# Shaping a nanobody against the putative HNH nuclease YajD

How can a binder grip a surface that offers so little side chain to hold? This site on the putative HNH nuclease YajD combines alanine-rich and glycine-rich stretches of helix and loop with scattered hydrophobic and polar groups. A partner must fit these contours while compensating any polar atoms that it shields from water.

Target sequence: MLKSCTYCGRIHDKKYICPQKKEALKKRQVKKKQGVSDFFHSSAKWTRKSKAIRERDHHLCQSCLHGLDGAGIRYTRDGLGVHHIVPISEDYDLRLDDDNLITLCRECHEKAESGSITRAALQAAVEAGR

Starting nanobody sequence: EVQLVESGGGVVQPGGSLRLSCAASGSISSINSMYWYRQAAGIERELIATIIGGDITMYVDSVKGRFTISRDNSENTMYLQMNSLRAEDTGLYYCAAIIRVSGEIGLYWGQGTLVTVSS

The two are predicted to dock like this:
């Protein structure tokens, strides 16, 4: 059954998922997961947990402390946040798990998000600290 | 193959001292940090001392002032000097390290050395 597609503007079978529709569905799913993450990060439970993790990590970027990005061992106390090793969007049940949380500076947080610092390296640092 | 081997455990009276060693061997690119854990019977393994980069040290409160972690940078060996030992220090002592091997970082464990503090 042919129909005009609201995503690509072409006529094709209504059951066919064109590349533009596939892209739009992908963006919708990403936006939904981002909204859950934003809500969680404003919660009182997260505020208490992130404070506890920063205290556990001695108010230092753990990547800088252990030299995980290959740039040498250094002490970084500025721009700290608590990073989810496995993101909330991938596994919501790990959101408050101490073993899934690590204190990183802004630069190392970006490197962890891009994969420059691997999850395995971050997990090793957290496991060793237990 | 990377191996960590502990030594120096034994039986000692309360108030006594022991020095534990942890020697790392194998094809190691670098050792980023090293750790001592202990495990008493029926209890989860507990991190007690940490050394990072050869001079950054951290201790749990129960051993502060009594235990000293140190590292010989030239020999891939770390030590735990244990003074003023108490009965509650009895347990199996493990070393662990974050080690780079061929560009990959991992956590490696020793087999443990037994420390017994008794009269």
């Amino acid at each position: 059954m042919l129909k005009s597609c609201t995503y690509c503007g072409r006529i094709h079978d209504k059951k066919y998922i064109c590349p533009q529709k596939k892209e739009a569905l992908k963006k919708r799913q990403v936006k939904k997961k981002q909204g859950v993450s934003d809500f969680f990060h404003s919660s009182a439970k997260w505020t208490r947990k992130s404070k506890a993790i920063r205290e556990r990590d001695h108010h230092l970027c753990q990547s800088c402390l252990h030299g995980l990005d290959g740039a040498g061992i250094r002490y970084t106390r500025d721009g700290l946040g608590v990073h989810h090793i496995v993101p909330i969007s991938e596994d919501y049940d790990l959101r408050l798990d101490d073993d899934n949380l690590i204190t990183l500076c802004r630069e190392c947080h970006e490197k962890a998000e891009s994969g420059s610092i691997t999850r395995a390296a971050l997990q090793a640092a957290v496991e060793a600290g237990r | 193959e990377v191996q960590l081997v502990e030594s120096g455990g034994g039986v000692v009276q309360p108030g006594g001292s022991l020095r534990l060693s942890c020697a790392a061997s194998g094809s190691i690119s670098s050792i980023n940090s090293m750790y001592w854990y202990r495990q008493a019977a029926g209890i989860e393994r507990e991190l007690i001392a940490t050394i990072i980069g050869g001079d950054i040290t951290m201790y749990v409160d129960s051993v502060k002032g009594r235990f000293t972690i140190s590292r010989d940078n030239s020999e891939n060996t770390m030590y735990l000097q244990m003074n003023s030992l108490r009965a509650e220090d009895t347990g199996l002592y493990y070393c662990a390290a974050i080690i780079r091997v061929s560009g990959e970082i991992g956590l490696y464990w020793g087999q443990g050395t037994l420390v017994t503090v008794s009269s």

Every binding label here comes from calculations on predicted structures, not from measurement. Numbering runs sequentially along each chain, with no antibody scheme. Each step modifies the current lead, the best design so far, and all swaps are in the nanobody.

1. I98->M + S102->K. Predicted affinity increases greatly, and this variant becomes the current lead. The starting nanobody has no reliable placement, but now M98 in CDR3 rests against target A124, while K102 finds no lasting partner. Flexible methionine may fit the shallow helix surface better than branched isoleucine, although the pairing prevents crediting either swap alone.

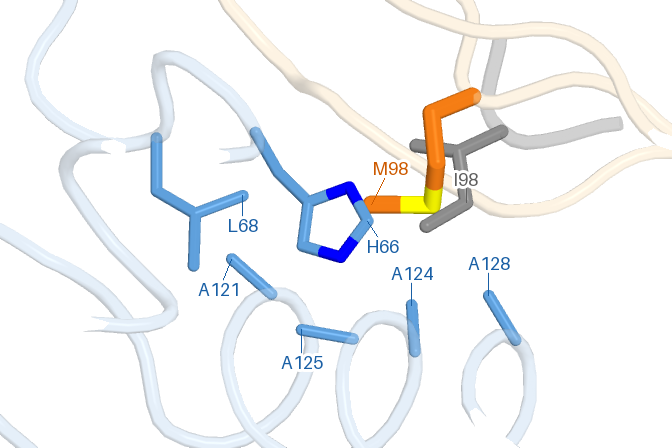
I98->M is shown near target A121, A124, A125 and A128, with the old side chain gray, the new one orange and target residues blue. In every panel, a dashed line is a polar contact in that particular model; only those that persist from model to model count as bonds in the text.

2. Y35->F + G106->S + L107->V. The combination is predicted to be severely damaging and is dropped. In the current lead, Y35 in CDR1 hydrogen-bonds to target H66 and lies against it and A128. In CDR3, G106 grazes target A124, and L107 covers target A124, E127 and A128. The variant cannot be placed reliably, and the effects of removing a hydroxyl, replacing a flexible glycine and shortening a leucine are inseparable.

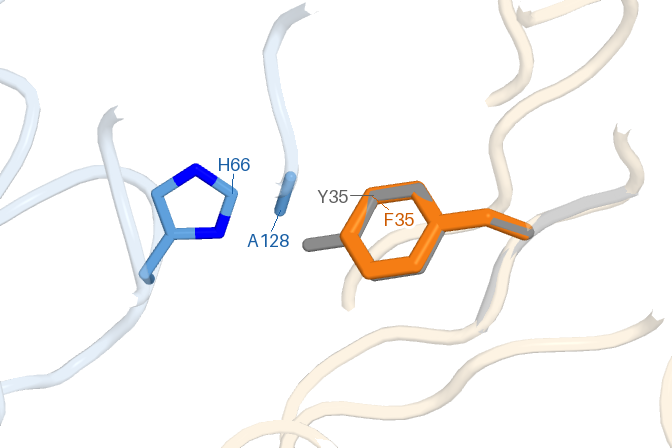
Y35->F appears beside target H66 and A128, with the variant overlaid on the earlier design's pose.

3. M98->I + I105->V. Computed binding goes down, so the current lead stands. Position 98 shifts from target A124 to A125 and A128, and position 105 leaves target L68 for A121. Nanobody N32 and I52 gain packing against target H66, apparently without compensating. K102 is still present, which suggests that M98, I105 or both contribute.

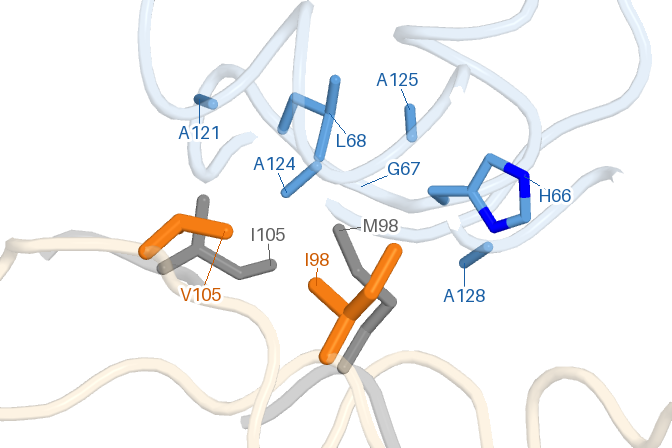
M98->I + I105->V is shown with target L68, A121, A124, A125 and A128.

4. N32->F. The calculation strongly disfavors this swap, and N32 stays. This CDR1 asparagine hydrogen-bonds to the backbone of target H66 and touches target I73. With phenylalanine, no dependable pose emerges. The ring cannot make that bond and is probably too large for the space.

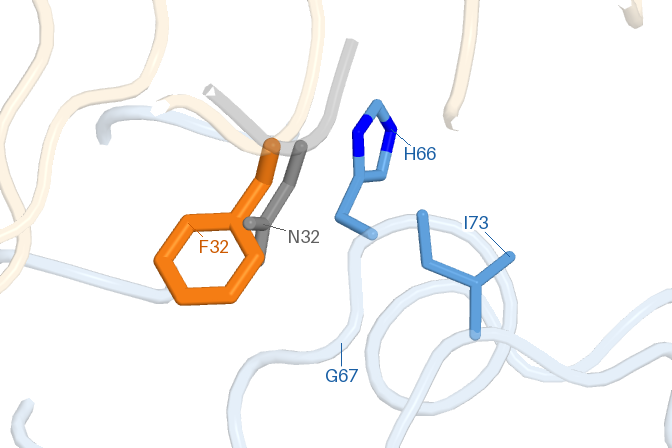
N32->F is drawn beside target H66, G67 and I73.

5. M58->D. This swap is predicted to be advantageous and is carried forward. Neither residue at this CDR2 position holds a steady contact with the target. Elsewhere, nanobody M98 gains contact with target A128, and nanobody Y35 stops packing against target H66 while keeping its hydrogen bond. These shifts do not readily explain the gain.

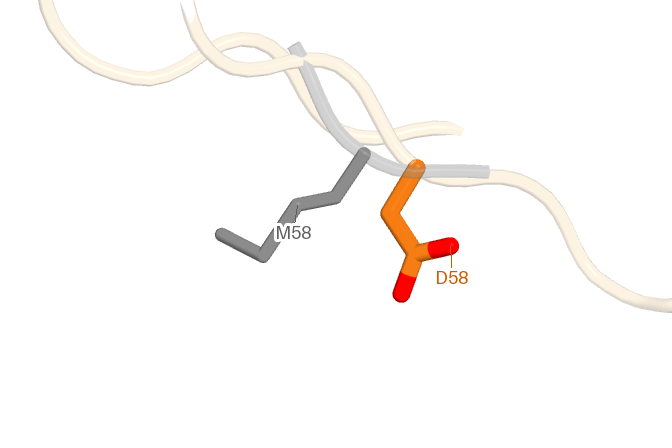
M58->D is shown with no target residue close enough to draw.

6. Y35->H. Histidine is predicted to be tolerated, with essentially no change, and the current lead keeps tyrosine. H35 still meets target A128 but loses the hydrogen bond to target H66 and the contact with G129. Framework Y37 gains a hydrogen bond to the backbone of target E127, possibly offsetting those losses. The bond from position 35 to H66 thus appears dispensable here.

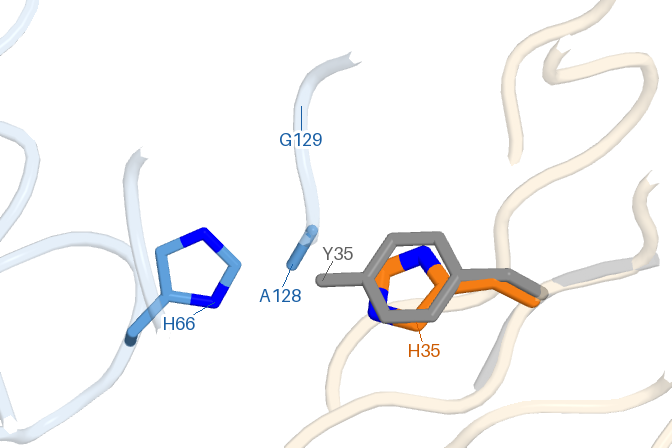
Y35->H appears with target H66, A128 and G129.

7. Y35->K + D55->A + R100->Q. Predicted affinity decreases sharply, and none of the swaps is kept. The variant has no convincing binding mode. Lysine removes the ring that meets target A128 and G129. Glutamine removes the CDR3 arginine that hydrogen-bonds to the backbone of target G67 and L68. Either loss could matter more than that of D55, which has no stable contact.

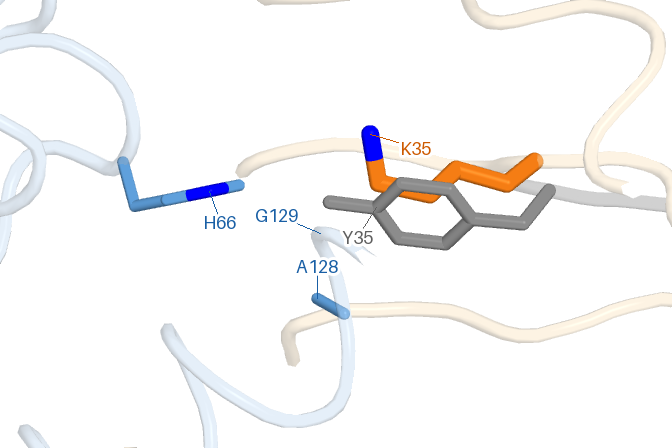
Y35->K is shown near target H66, A128 and G129.

8. S33->A + G54->D + D55->S. Computed binding goes up, and all three swaps enter the current lead. S33 hydrogen-bonds to target H66, whereas A33 only brushes it. CDR2 positions 54 and 55 make no persistent contact before or after, and nanobody M98 loses its contact with target A128. The contacts leave the improvement unexplained, but they show that a design can give up a hydrogen bond and still advance.

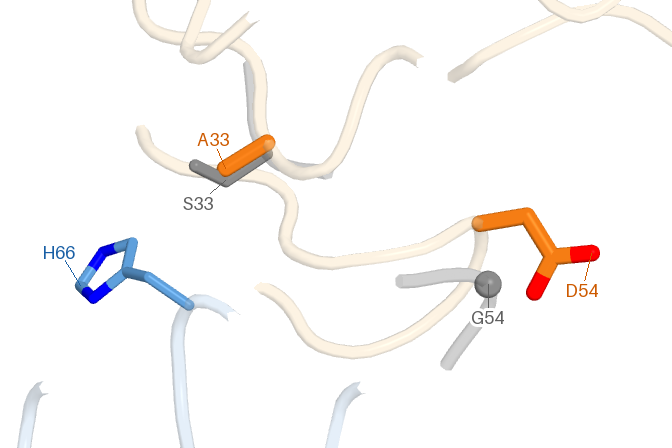
S33->A + G54->D is drawn with target H66.

9. D54->G + D58->W + R100->Q. This set is computed to be highly unfavorable and is discarded. No reliable complex is predicted. Neither aspartate has a steady partner in the current lead, so the clearest direct loss is the bonding of R100 to the backbone of target G67 and L68. Shorter, neutral glutamine may be a poor substitute, though removing two negative charges and adding a bulky tryptophan could also contribute.

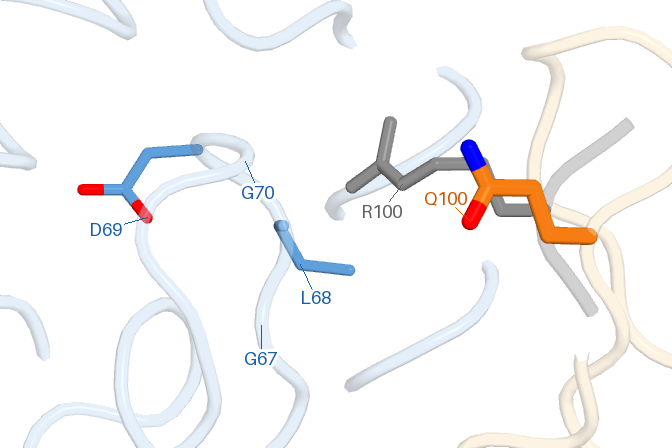
R100->Q appears beside target G67, L68, D69 and G70.

10. Y35->F + I56->L + R100->F. A large decrease in predicted affinity leaves the current lead in place. The variant finds no secure position. Phenylalanine side chains cannot reproduce the hydrogen bonds from Y35 to target H66 or from R100 to the target loop, and leucine reshapes the residue touching target Y75. Lost backbone bonding is a plausible cause, but it is not isolated.

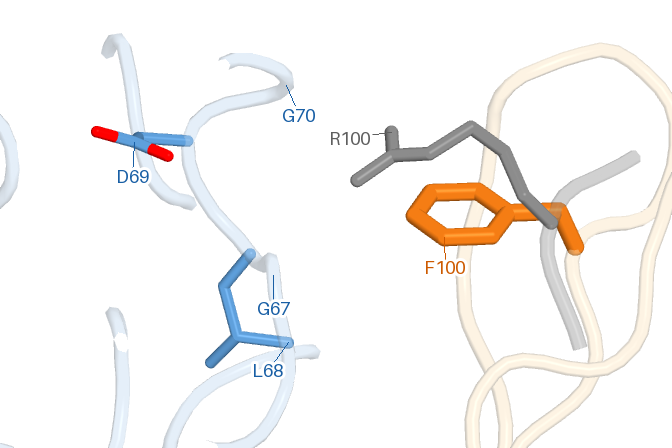
R100->F is shown with target G67, L68, D69 and G70.

11. A33->N + I105->W. The pair is strongly disfavored by the calculation and is set aside. In the current lead, A33 lightly touches target H66 and I105 sits against target L68. Both replacements are larger, so crowding around this stretch may explain why the variant lacks a trustworthy pose.

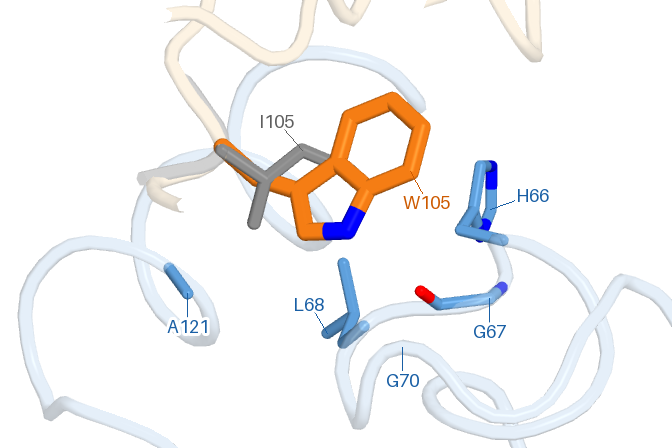
I105->W is drawn near target H66, L68 and A121, with the variant superimposed on the earlier design's pose.

12. N32->Q + M98->Y. Computed binding goes down steeply, and neither swap survives. The model no longer settles on a pose. Glutamine retains the amide but extends it by one carbon, perhaps spoiling the bond to the backbone of target H66. A rigid tyrosine may also fit target A124 and A125 less well than methionine does.

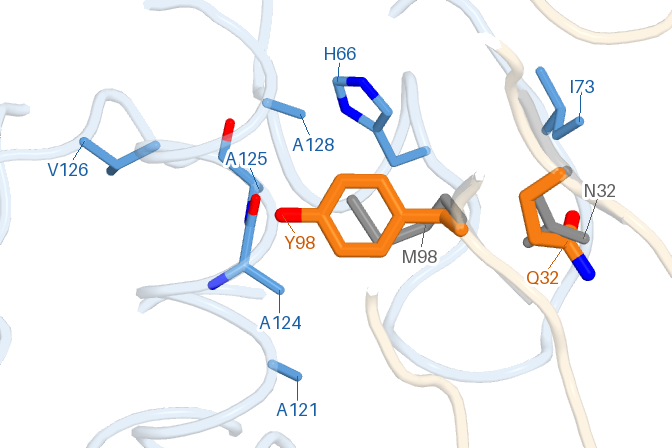
N32->Q + M98->Y appears with target H66, I73, A124 and A125, with the variant laid over the earlier design's pose.

13. I56->F. Predicted affinity stays about level, so I56 remains. The ring trades isoleucine's contact with target Y75 for target H58, L60 and L65. Nanobody I52 gains contact with target H66, while nanobody L107 loses target A124. One patch of packing seems to substitute for another without net benefit.

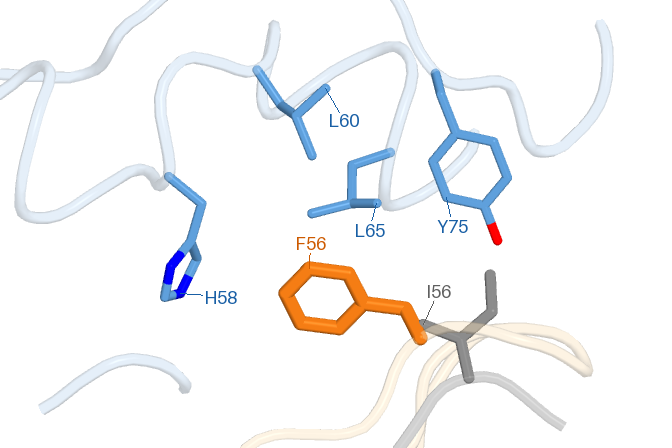
I56->F is shown among target H58, L60, L65 and Y75.

14. I56->Y + R100->K. Together these are computed to be unfavorable, and the current lead holds. Y56 keeps the contact with target Y75 and adds L60 and L65. Nanobody I52 reaches target H66, and nanobody D58 hydrogen-bonds to target H58. K100, however, loses arginine's bonds to target G67 and L68 and finds no steady replacement. Since a ring at position 56 is tolerated in step 13, lysine is the likelier cause, suggesting that positive charge alone is insufficient.

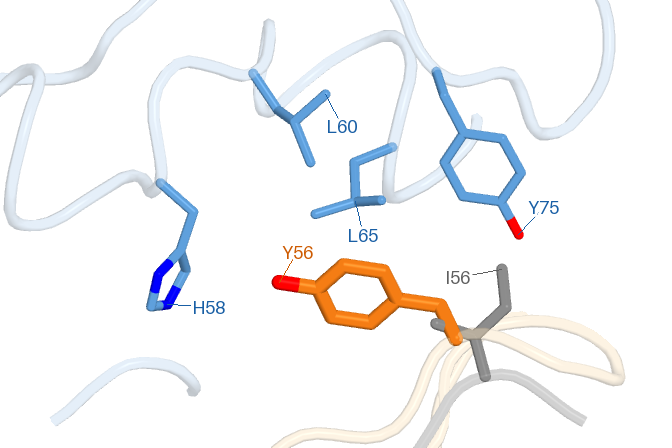
I56->Y is drawn with target H58, L60, L65 and Y75.

15. N32->R + D58->W + R100->N. These swaps are predicted to be very damaging and are rejected. The variant cannot be positioned with confidence. Arginine may be too long for the space N32 occupies by target H66 and I73, and asparagine too short to reach target G67 and L68 from position 100. Tryptophan replaces an aspartate with no steady contact, and its share is unknown.

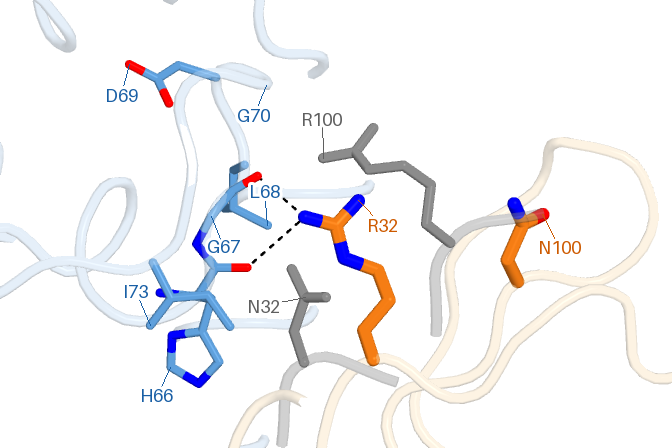
N32->R + R100->N appears with target H66, G67, L68 and I73.

The best design overall comes from step 8, with predicted binding far better than the start and a moderately confident interface. It carries S33->A + G54->D + D55->S + M58->D + I98->M + S102->K.

Final sequence: EVQLVESGGGVVQPGGSLRLSCAASGSISSINAMYWYRQAAGIERELIATIIGDSITDYVDSVKGRFTISRDNSENTMYLQMNSLRAEDTGLYYCAAMIRVKGEIGLYWGQGTLVTVSS

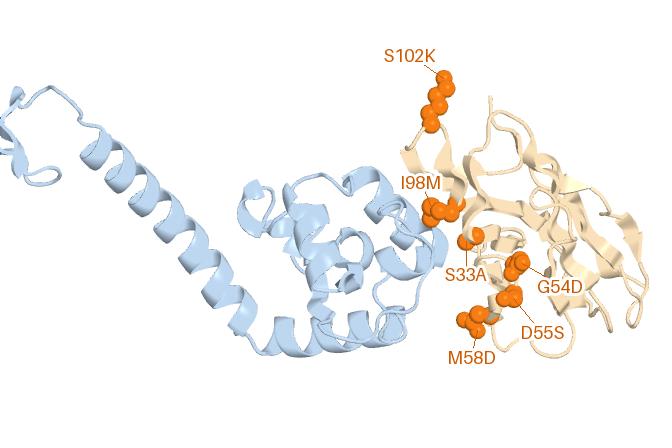
The whole final complex shows the target in pale blue and the nanobody in pale orange, with side chains that differ from the start as orange spheres.

Against this target, the predictions favor hydrogen bonds to exposed backbone, surrounded by closely fitted packing. They prefer a compact amide, N32, at target H66, and the long, forked hydrogen-bond donor R100 at target G67 and L68, although R100 is only ever changed alongside other residues. Position 35 accepts a polar ring, tyrosine or histidine, against target A128.

The favored packing places flexible M98 and aliphatic L107 on the target helix around A124, supported by framework Y37, L47 and W109 at target E127 to G129. Nanobody I105 covers target L68, I52 meets target L65 and I73, and position 56 accepts isoleucine or phenylalanine. Aspartate at 58 is favored over methionine without an evident contact. The predictions argue against enlarging position 32 or replacing R100 and, on the weaker evidence of combined swaps, against phenylalanine or lysine at 35 and large rings at 98 or 105.